# Substitutions in a minibinder against a fumarylacetoacetate hydrolase family protein

Target, a fumarylacetoacetate hydrolase family protein from Pseudomonadota: MSDPLSQLYDDPPYRLSGVVYGALLNQREALDRLGEAVNQPPYKAPPKGPVLYMKPRNTLARDGQAIALAADVPAMRLGATLGLVLGRTACRVDAAEALDYVAGVVLVADLTVPHDSFYRPSARFVARDRSCFIGPRIVPLAEAGDPDAMVIHVTVDGKPAQAASMGGRVRPAARLLADVTDFMTLSPGDILLLGTCVDQPQVGRGQAFALAAEGMGELHGETQ

Starting minibinder, 64 residues: GRYRYRAGKYRTMDYYGNRLIMVIVFRHNLDTGIETAVGIFEYDAEDYEDEITDEWLDRLAEKY

Predicted structure:
């Protein structure tokens, strides 16, 4: 019997690598809300490049699956975002050509343990088992349109909870891809998240959530 | 059930632009196909990039 997530990874036309990278503070509003704290310890200055974390293979979940919350985690932040699925090896790509490396886009629900600091990504908060839900539709970029214009509508237990805009990024999709590949290589099937938004809903045990965006279908998950 | 362990090496970057290496030990359940993280370790890339080889990762996984 195969794991449903392995079917997603193995099915053409998209073979996902199981590697997902996210960028902290990539919404201008999120960065602005740091206010004067950006000049104080531990930050001391605005970030000079992308603050990168990852959702490794253990975190990946497919549409309709559940995350079991640890006993000491009463709720998680539900980070709605869009993932860029790489179609080609990307190393030091120029921003003007960066989106040519993207095979498609996908809805992602990036669940994290609530925390107040952004100066260092921590696996304890971001790399929980089944905390990264990957949408069932990977839409070719030519069909999806401008990833930086997308709005993701989030519901929790059937009630509207957020309209998460991919606009207002510190690094829009092309710039983010270029800046990340300046210091590392991304491979086919890697996913680069555009980043989440402020005011993420929190989900406790026994809740259902869904993400939807024009042309992207829906992504469903639940907590246990 | 029966388990297989492996370790992966991944790069991240902190707020200050320091490159970090995250090492994760995965437990793969051979009966269900489910993977879980059973060990998570973080290293400064400047100090450890050359030491954390495939052989090093294999030795780490063998401890589980």
């Amino acid at each position: 019997m195969s794991d449903p997530l392995s079917q997603l990874y193995d099915d053409p036309p998209y073979r996902l690598s199981g590697v997902v990278y996210g960028a902290l503070l990539n919404q201008r509003e999120a960065l602005d809300r740091l206010g004067e704290a950006v000049n104080q310890p531990p930050y001391k200055a605005p970030p000079k490049g992308p603050v990168l974390y990852m959702k490794p293979r253990n975190t990946l979940a497919r549409d309709g699956q559940a995350i079991a919350l640890a006993a000491d985690v009463p709720a998680m932040r539900l980070g709605a975002t869009l993932g860029l699925v790489l179609g080609r090896t990307a190393c030091r790509v120029d921003a003007a050509e960066a989106l040519d490396y993207v095979a498609g886009v996908v809805l992602v629900a990036d669940l994290t343990v609530p925390h107040d600091s952004f100066y260092r990504p921590s696996a304890r908060f971001v790399a929980r088992d089944r905390s990264c839900f990957i949408g069932p539709r990977i839409v070719p970029l030519a069909e999806a349109g401008d990833p930086d214009a997308m709005v993701i509508h989030v519901t929790v237990d059937g009630k509207p909870a957020q309209a998460a805009s991919m606009g207002g990024r510190v690094r829009p999709a092309a710039r983010l891809l270029a800046d990340v590949t300046d210091f590392m290589t991304l491979s086919p099937g890697d996913i680069l998240l555009l980043g989440t938004c402020v005011d993420q809903p929190q989900v406790g045990r026994g809740q259902a959530f869904a993400l939807a965006a024009e042309g992207m279908g829906e992504l469903h998950g639940e907590t246990q | 059930g029966r388990y297989r362990y492996r370790a992966g090496k991944y790069r991240t970057m902190d707020y200050y632009g320091n490159r970090l290496i995250m090492v994760i030990v995965f437990r793969h359940n051979l009966d269900t196909g489910i993977e879980t993280a059973v060990g998570i370790f973080e290293y400064d890339a400047e100090d450890y990039e050359d030491e954390i080889t495939d052989e090093w990762l294999d030795r780490l996984a063998e401890k589980y």

The site combines a target strand (Leu52 to Met54), the neighboring Pro56, Arg57 and Asn58, and loops bearing Tyr43, Tyr119, Arg120, Asp129 and Arg130. The binder meets it with three strands and the loop after strand 1. All structures and binding effects described here are computed, and none is measured.

## The binder's edge and the region around target Arg57

The first mutant carries Thr32Asn, at a binder loop position with no stable target contact. Its rank is essentially unchanged, so the starting design remains the running best. Asn32 only grazes target Met1, probably too lightly to matter.

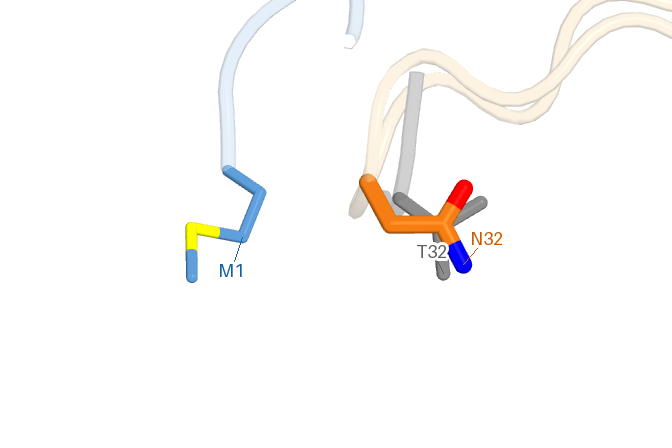
Thr32Asn beside target Met1, with the old side chain in gray, the new one in orange and target residues in blue. Only one of the repeated predictions is pictured each time, with dashes for its possible hydrogen bonds; the text follows the consensus of the predictions, so the two can differ.

Asp31Gly removes the adjacent loop side chain, which also lacks a lasting contact. Predicted binding stays about the same, and the substitution is not kept. Glycine makes no steady contact either, suggesting that this position contributes little.

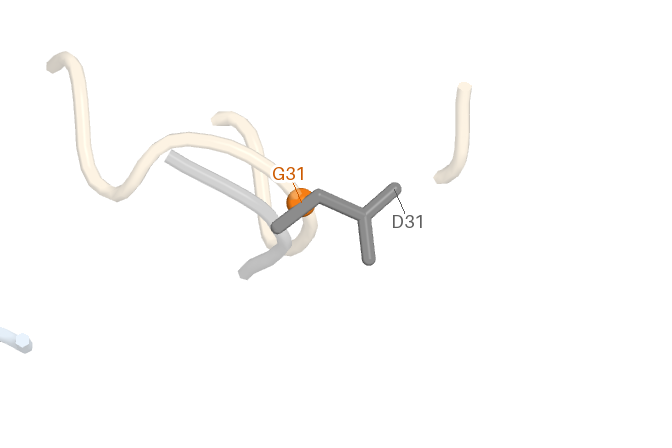
Asp31Gly, with no target residue near enough to be drawn.

On strand 1, Arg6Glu reverses the charge of a residue lying close to target Arg57. The mutant ranks higher and becomes the running best. Glu6 forms a salt bridge with that arginine, so the gain likely comes from turning repulsion into attraction.

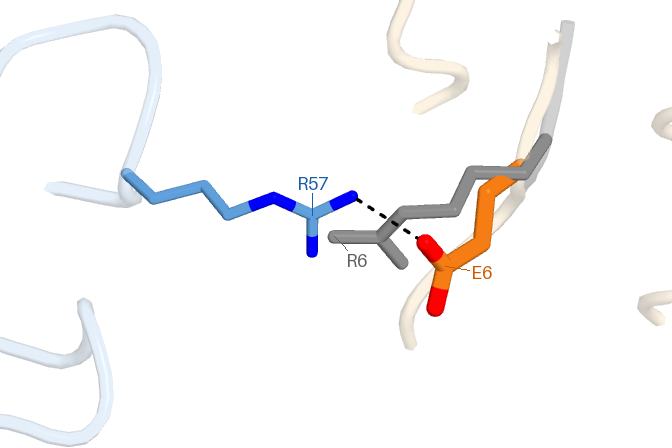
Arg6Glu and target Arg57.

The next mutant pairs Asn29Asp on binder strand 2 with Tyr43Phe on binder strand 3, where neither original residue steadily engages the target. It ranks level with the running best and is set aside. The new residues also stay off the interface, and binder Tyr10 loses its packing against target Val19 at no evident cost.

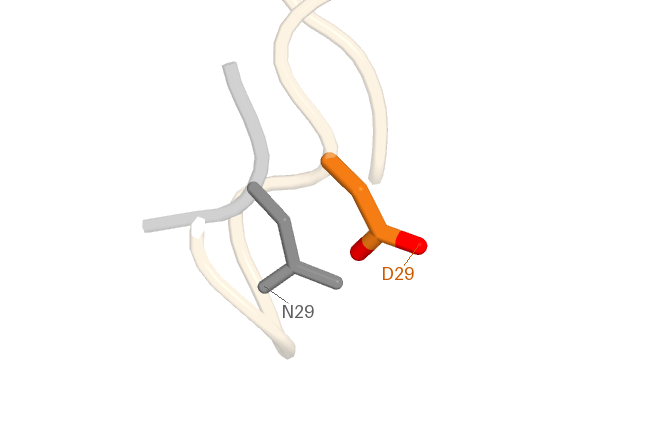
Asn29Asp, with no target residue within drawing range.

Phe26Asn replaces a strand 2 ring that rests against target Pro56, Arg57 and Asn58. This mutant is predicted to bind more weakly, and Phe26 stays. Asn26 merely brushes target Arg57 and Asn58, and the salt bridge from binder Glu6 disappears. The ring probably both covers this patch and helps position the arginine for pairing.

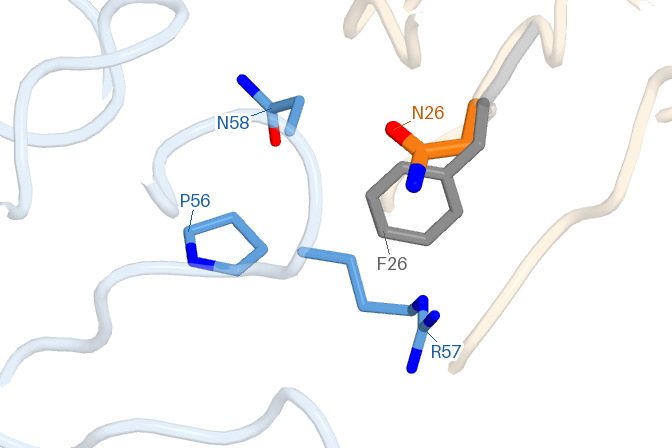
Phe26Asn with target Pro56, Arg57 and Asn58.

## Strand 1 along the target strand

Met13Gln alters a residue that shares a backbone hydrogen bond with target Leu52 and lies against target Phe183. The change is computed to be neutral, and methionine is retained. Gln13 preserves both contacts and adds a hydrogen bond to the backbone of target Pro50. That bond may only repay the cost of drawing a polar amide out of water.

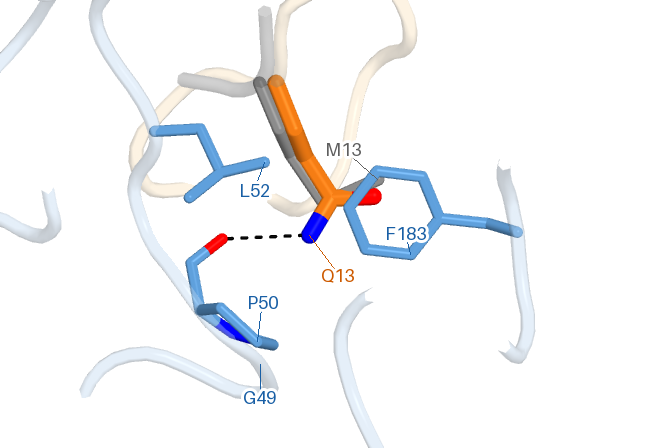
Met13Gln among target Gly49, Pro50, Leu52 and Phe183.

Tyr10Ile puts a branched aliphatic side chain in place of a ring that contacts target Val19 and Met54. The result is a far poorer predicted binder and is discarded. Ile10 touches target Tyr21 and Met54, while binder Thr12 loses contact with Met54. Hydrophobicity alone seems insufficient, and the broad ring may organize the packing around that methionine.

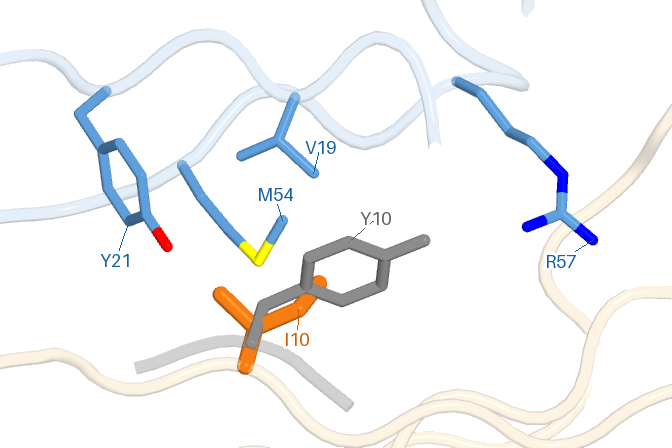
Tyr10Ile with target Val19, Tyr21, Met54 and Arg57.

## Strands 1 and 3 on either side of the sheet

On strand 3, Glu35Lys changes a residue that leans on target Arg57, forms a salt bridge with it and makes a backbone hydrogen bond to target Arg130. The mutant ranks far lower and is dropped. Lys35 reaches target Asn58 but sets a positive charge beside Arg57, the likely main penalty. Binder Tyr10 also parts from target Val19, and binder Asp14 loses a salt bridge to target Arg120.

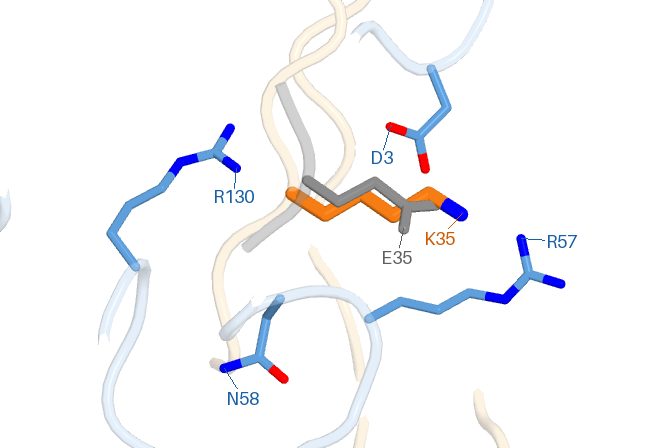
Glu35Lys with target Asp3, Arg57, Asn58 and Arg130.

Arg11Tyr exchanges a strand 1 residue that sits against target Met184. It is computed to be favorable and joins Arg6Glu in the running best. Tyr11 only skims target Tyr21 and Met184, so its own contacts do not explain the gain. Binder Met13 now packs against target Leu52, and one possibility is that tyrosine, which suits β-strands, steadies the strand pairing.

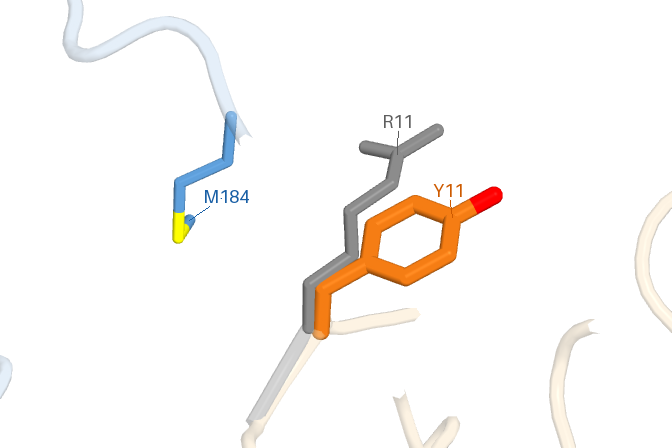
Arg11Tyr next to target Met184.

Thr36Leu enlarges a strand 3 residue in contact with target Asp129. Predicted binding weakens, so threonine is kept. Leu36 still touches that aspartate, but binder Glu35 loses its backbone hydrogen bond to target Arg130, and binder Met13 its packing with target Leu52. The β-branched threonine may hold the strand in a better shape.

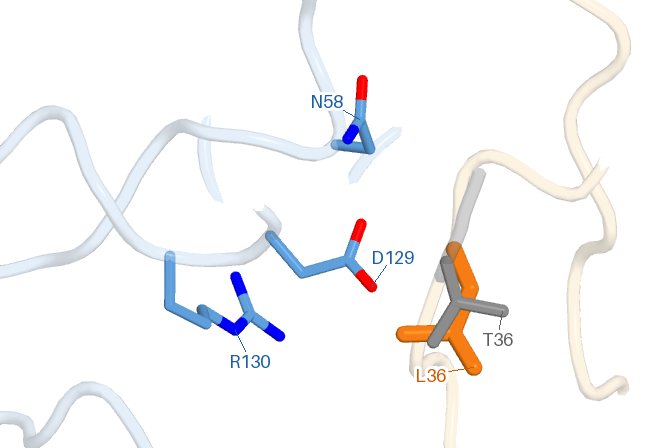
Thr36Leu with target Asn58, Asp129 and Arg130.

Asp14Ile and Thr36Asn are made together, at binder positions that touch target Arg120 and Asp129, respectively. The pair ranks far lower and is not carried forward. The mutant cannot be placed reliably on the target, so its contacts are unknown. Removing an acid near the arginine and removing β-branching at position 36 are both plausible causes, and their effects cannot be separated.

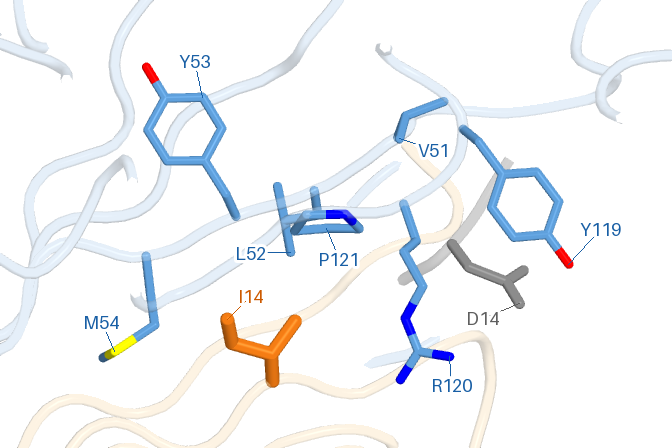
Asp14Ile, superimposed on the earlier design's pose, with target Val51 to Met54 and Tyr119 to Pro121.

Glu35Thr places a short, neutral side chain where glutamate pairs with target Arg57 and bonds through the backbone to target Arg130. This mutant is a poorer predicted binder, and the running best stands. Thr35 contacts only target Asn58, and binder Asp14 no longer rests on target Arg120. The penalty is smaller than with lysine, as expected if attraction is lost without repulsion being added.

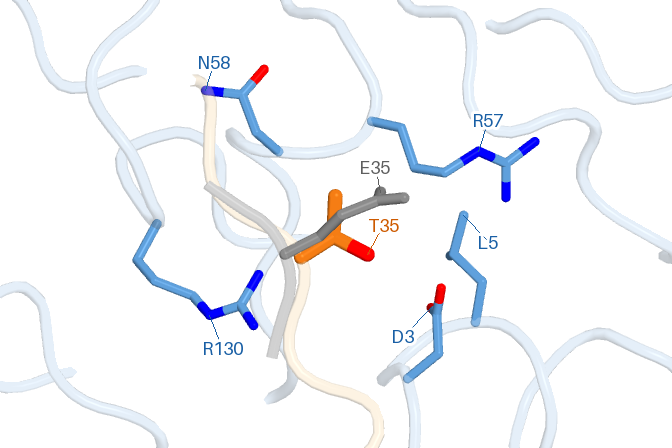
Glu35Thr with target Asp3, Leu5, Arg57, Asn58 and Arg130.

## The target's Pro56 patch and Tyr43 loop

Ile24Val trims a carbon from a strand 2 side chain that meets target Pro56. The mutant is predicted to bind more tightly and becomes the running best. Val24 touches the same proline, so the contacts offer no explanation, although a smaller side chain might let the sheet settle more comfortably.

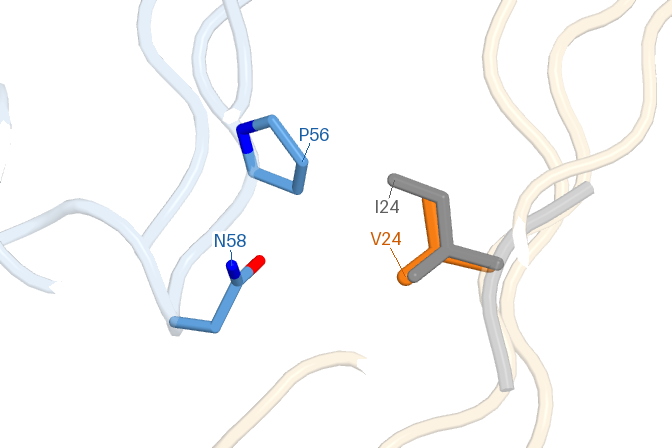
Ile24Val with target Pro56 and Asn58.

Glu35Lys is then made in the background containing Tyr11 and Val24, where the glutamate still engages target Arg57 and Arg130. It is computed to be strongly unfavorable and is rejected. Lys35 lies near target Arg57 with none of the former interactions, which supports charge repulsion as the cause in both backgrounds.

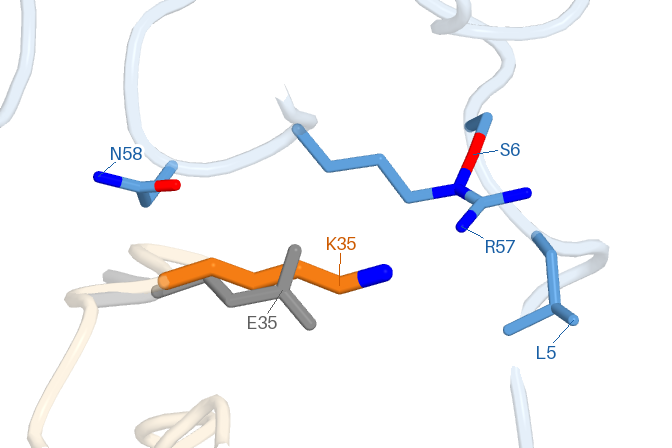
Glu35Lys with target Leu5, Ser6, Arg57 and Asn58.

Another mutant combines Tyr16Ala with Glu35Asp. Binder Tyr16 lies against target Pro42 and Tyr43 and hydrogen-bonds to the Pro42 backbone, while binder Glu35 holds target Arg57 and Arg130. The mutant ranks higher, and both substitutions are kept. Ala16 gives up the tyrosine's contacts and just grazes target Tyr119. Asp35 retains the glutamate's interactions and adds packing against target Asn58, despite approaching the like charge of target Asp3. Elsewhere, binder Asp14 gains a salt bridge to target Arg120, and binder Arg19 leaves target Phe183. The shorter acid may fit more snugly, or the smaller loop residue may let Asp14 shift, but neither substitution can be credited alone.

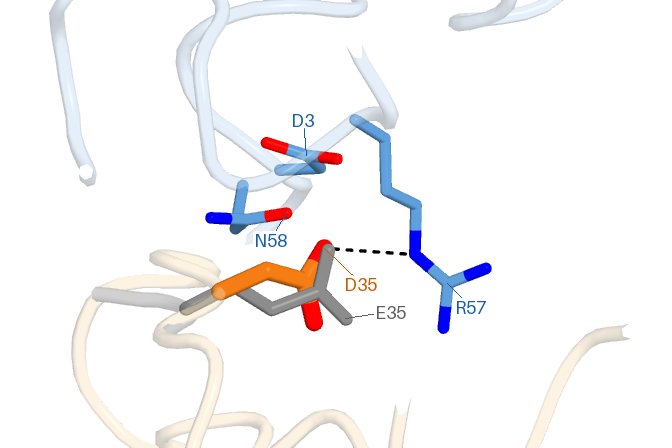
Glu35Asp with target Asp3, Arg57 and Asn58.

## The whole interface

The best design overall carries Arg6Glu, Arg11Tyr, Tyr16Ala, Ile24Val and Glu35Asp. It ranks far higher than the start, and its interface is modelled with confidence.

Its sequence: GRYRYEAGKYYTMDYAGNRLIMVVVFRHNLDTGIDTAVGIFEYDAEDYEDEITDEWLDRLAEKY

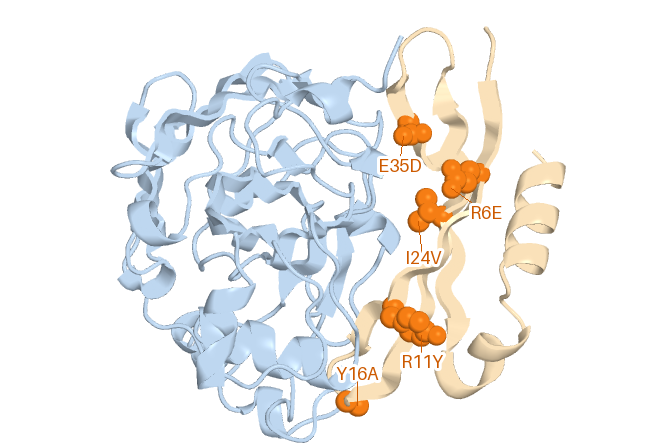
The final complex, with the target in pale blue, the binder in pale orange and side chains that differ from the start as orange spheres.

The predictions favor acidic side chains at binder positions 6 and 35, both paired with target Arg57. They also favor aromatic rings at position 10, against target Met54, and at position 26, over target Pro56 to Asn58. Valine is preferred to isoleucine at 24, tyrosine to arginine at 11, and threonine to leucine at 36. Position 13 pairs with target Leu52 through its backbone and accepts methionine or glutamine, while position 16 needs no ring, at least alongside Asp35.

Other modelled contacts are not tested individually. Binder Tyr15 nestles among target Leu25, Tyr43, Pro46, Val51 and Tyr119, binder Met22 covers target Met54, Pro56 and Ala123, and binder Asp14 and Asp44 form salt bridges with target Arg120.

The predictions disfavor positive charge near target Arg57, loss of the acid at binder position 35, smaller nonaromatic residues at 10 or 26, and Ile14 combined with Asn36.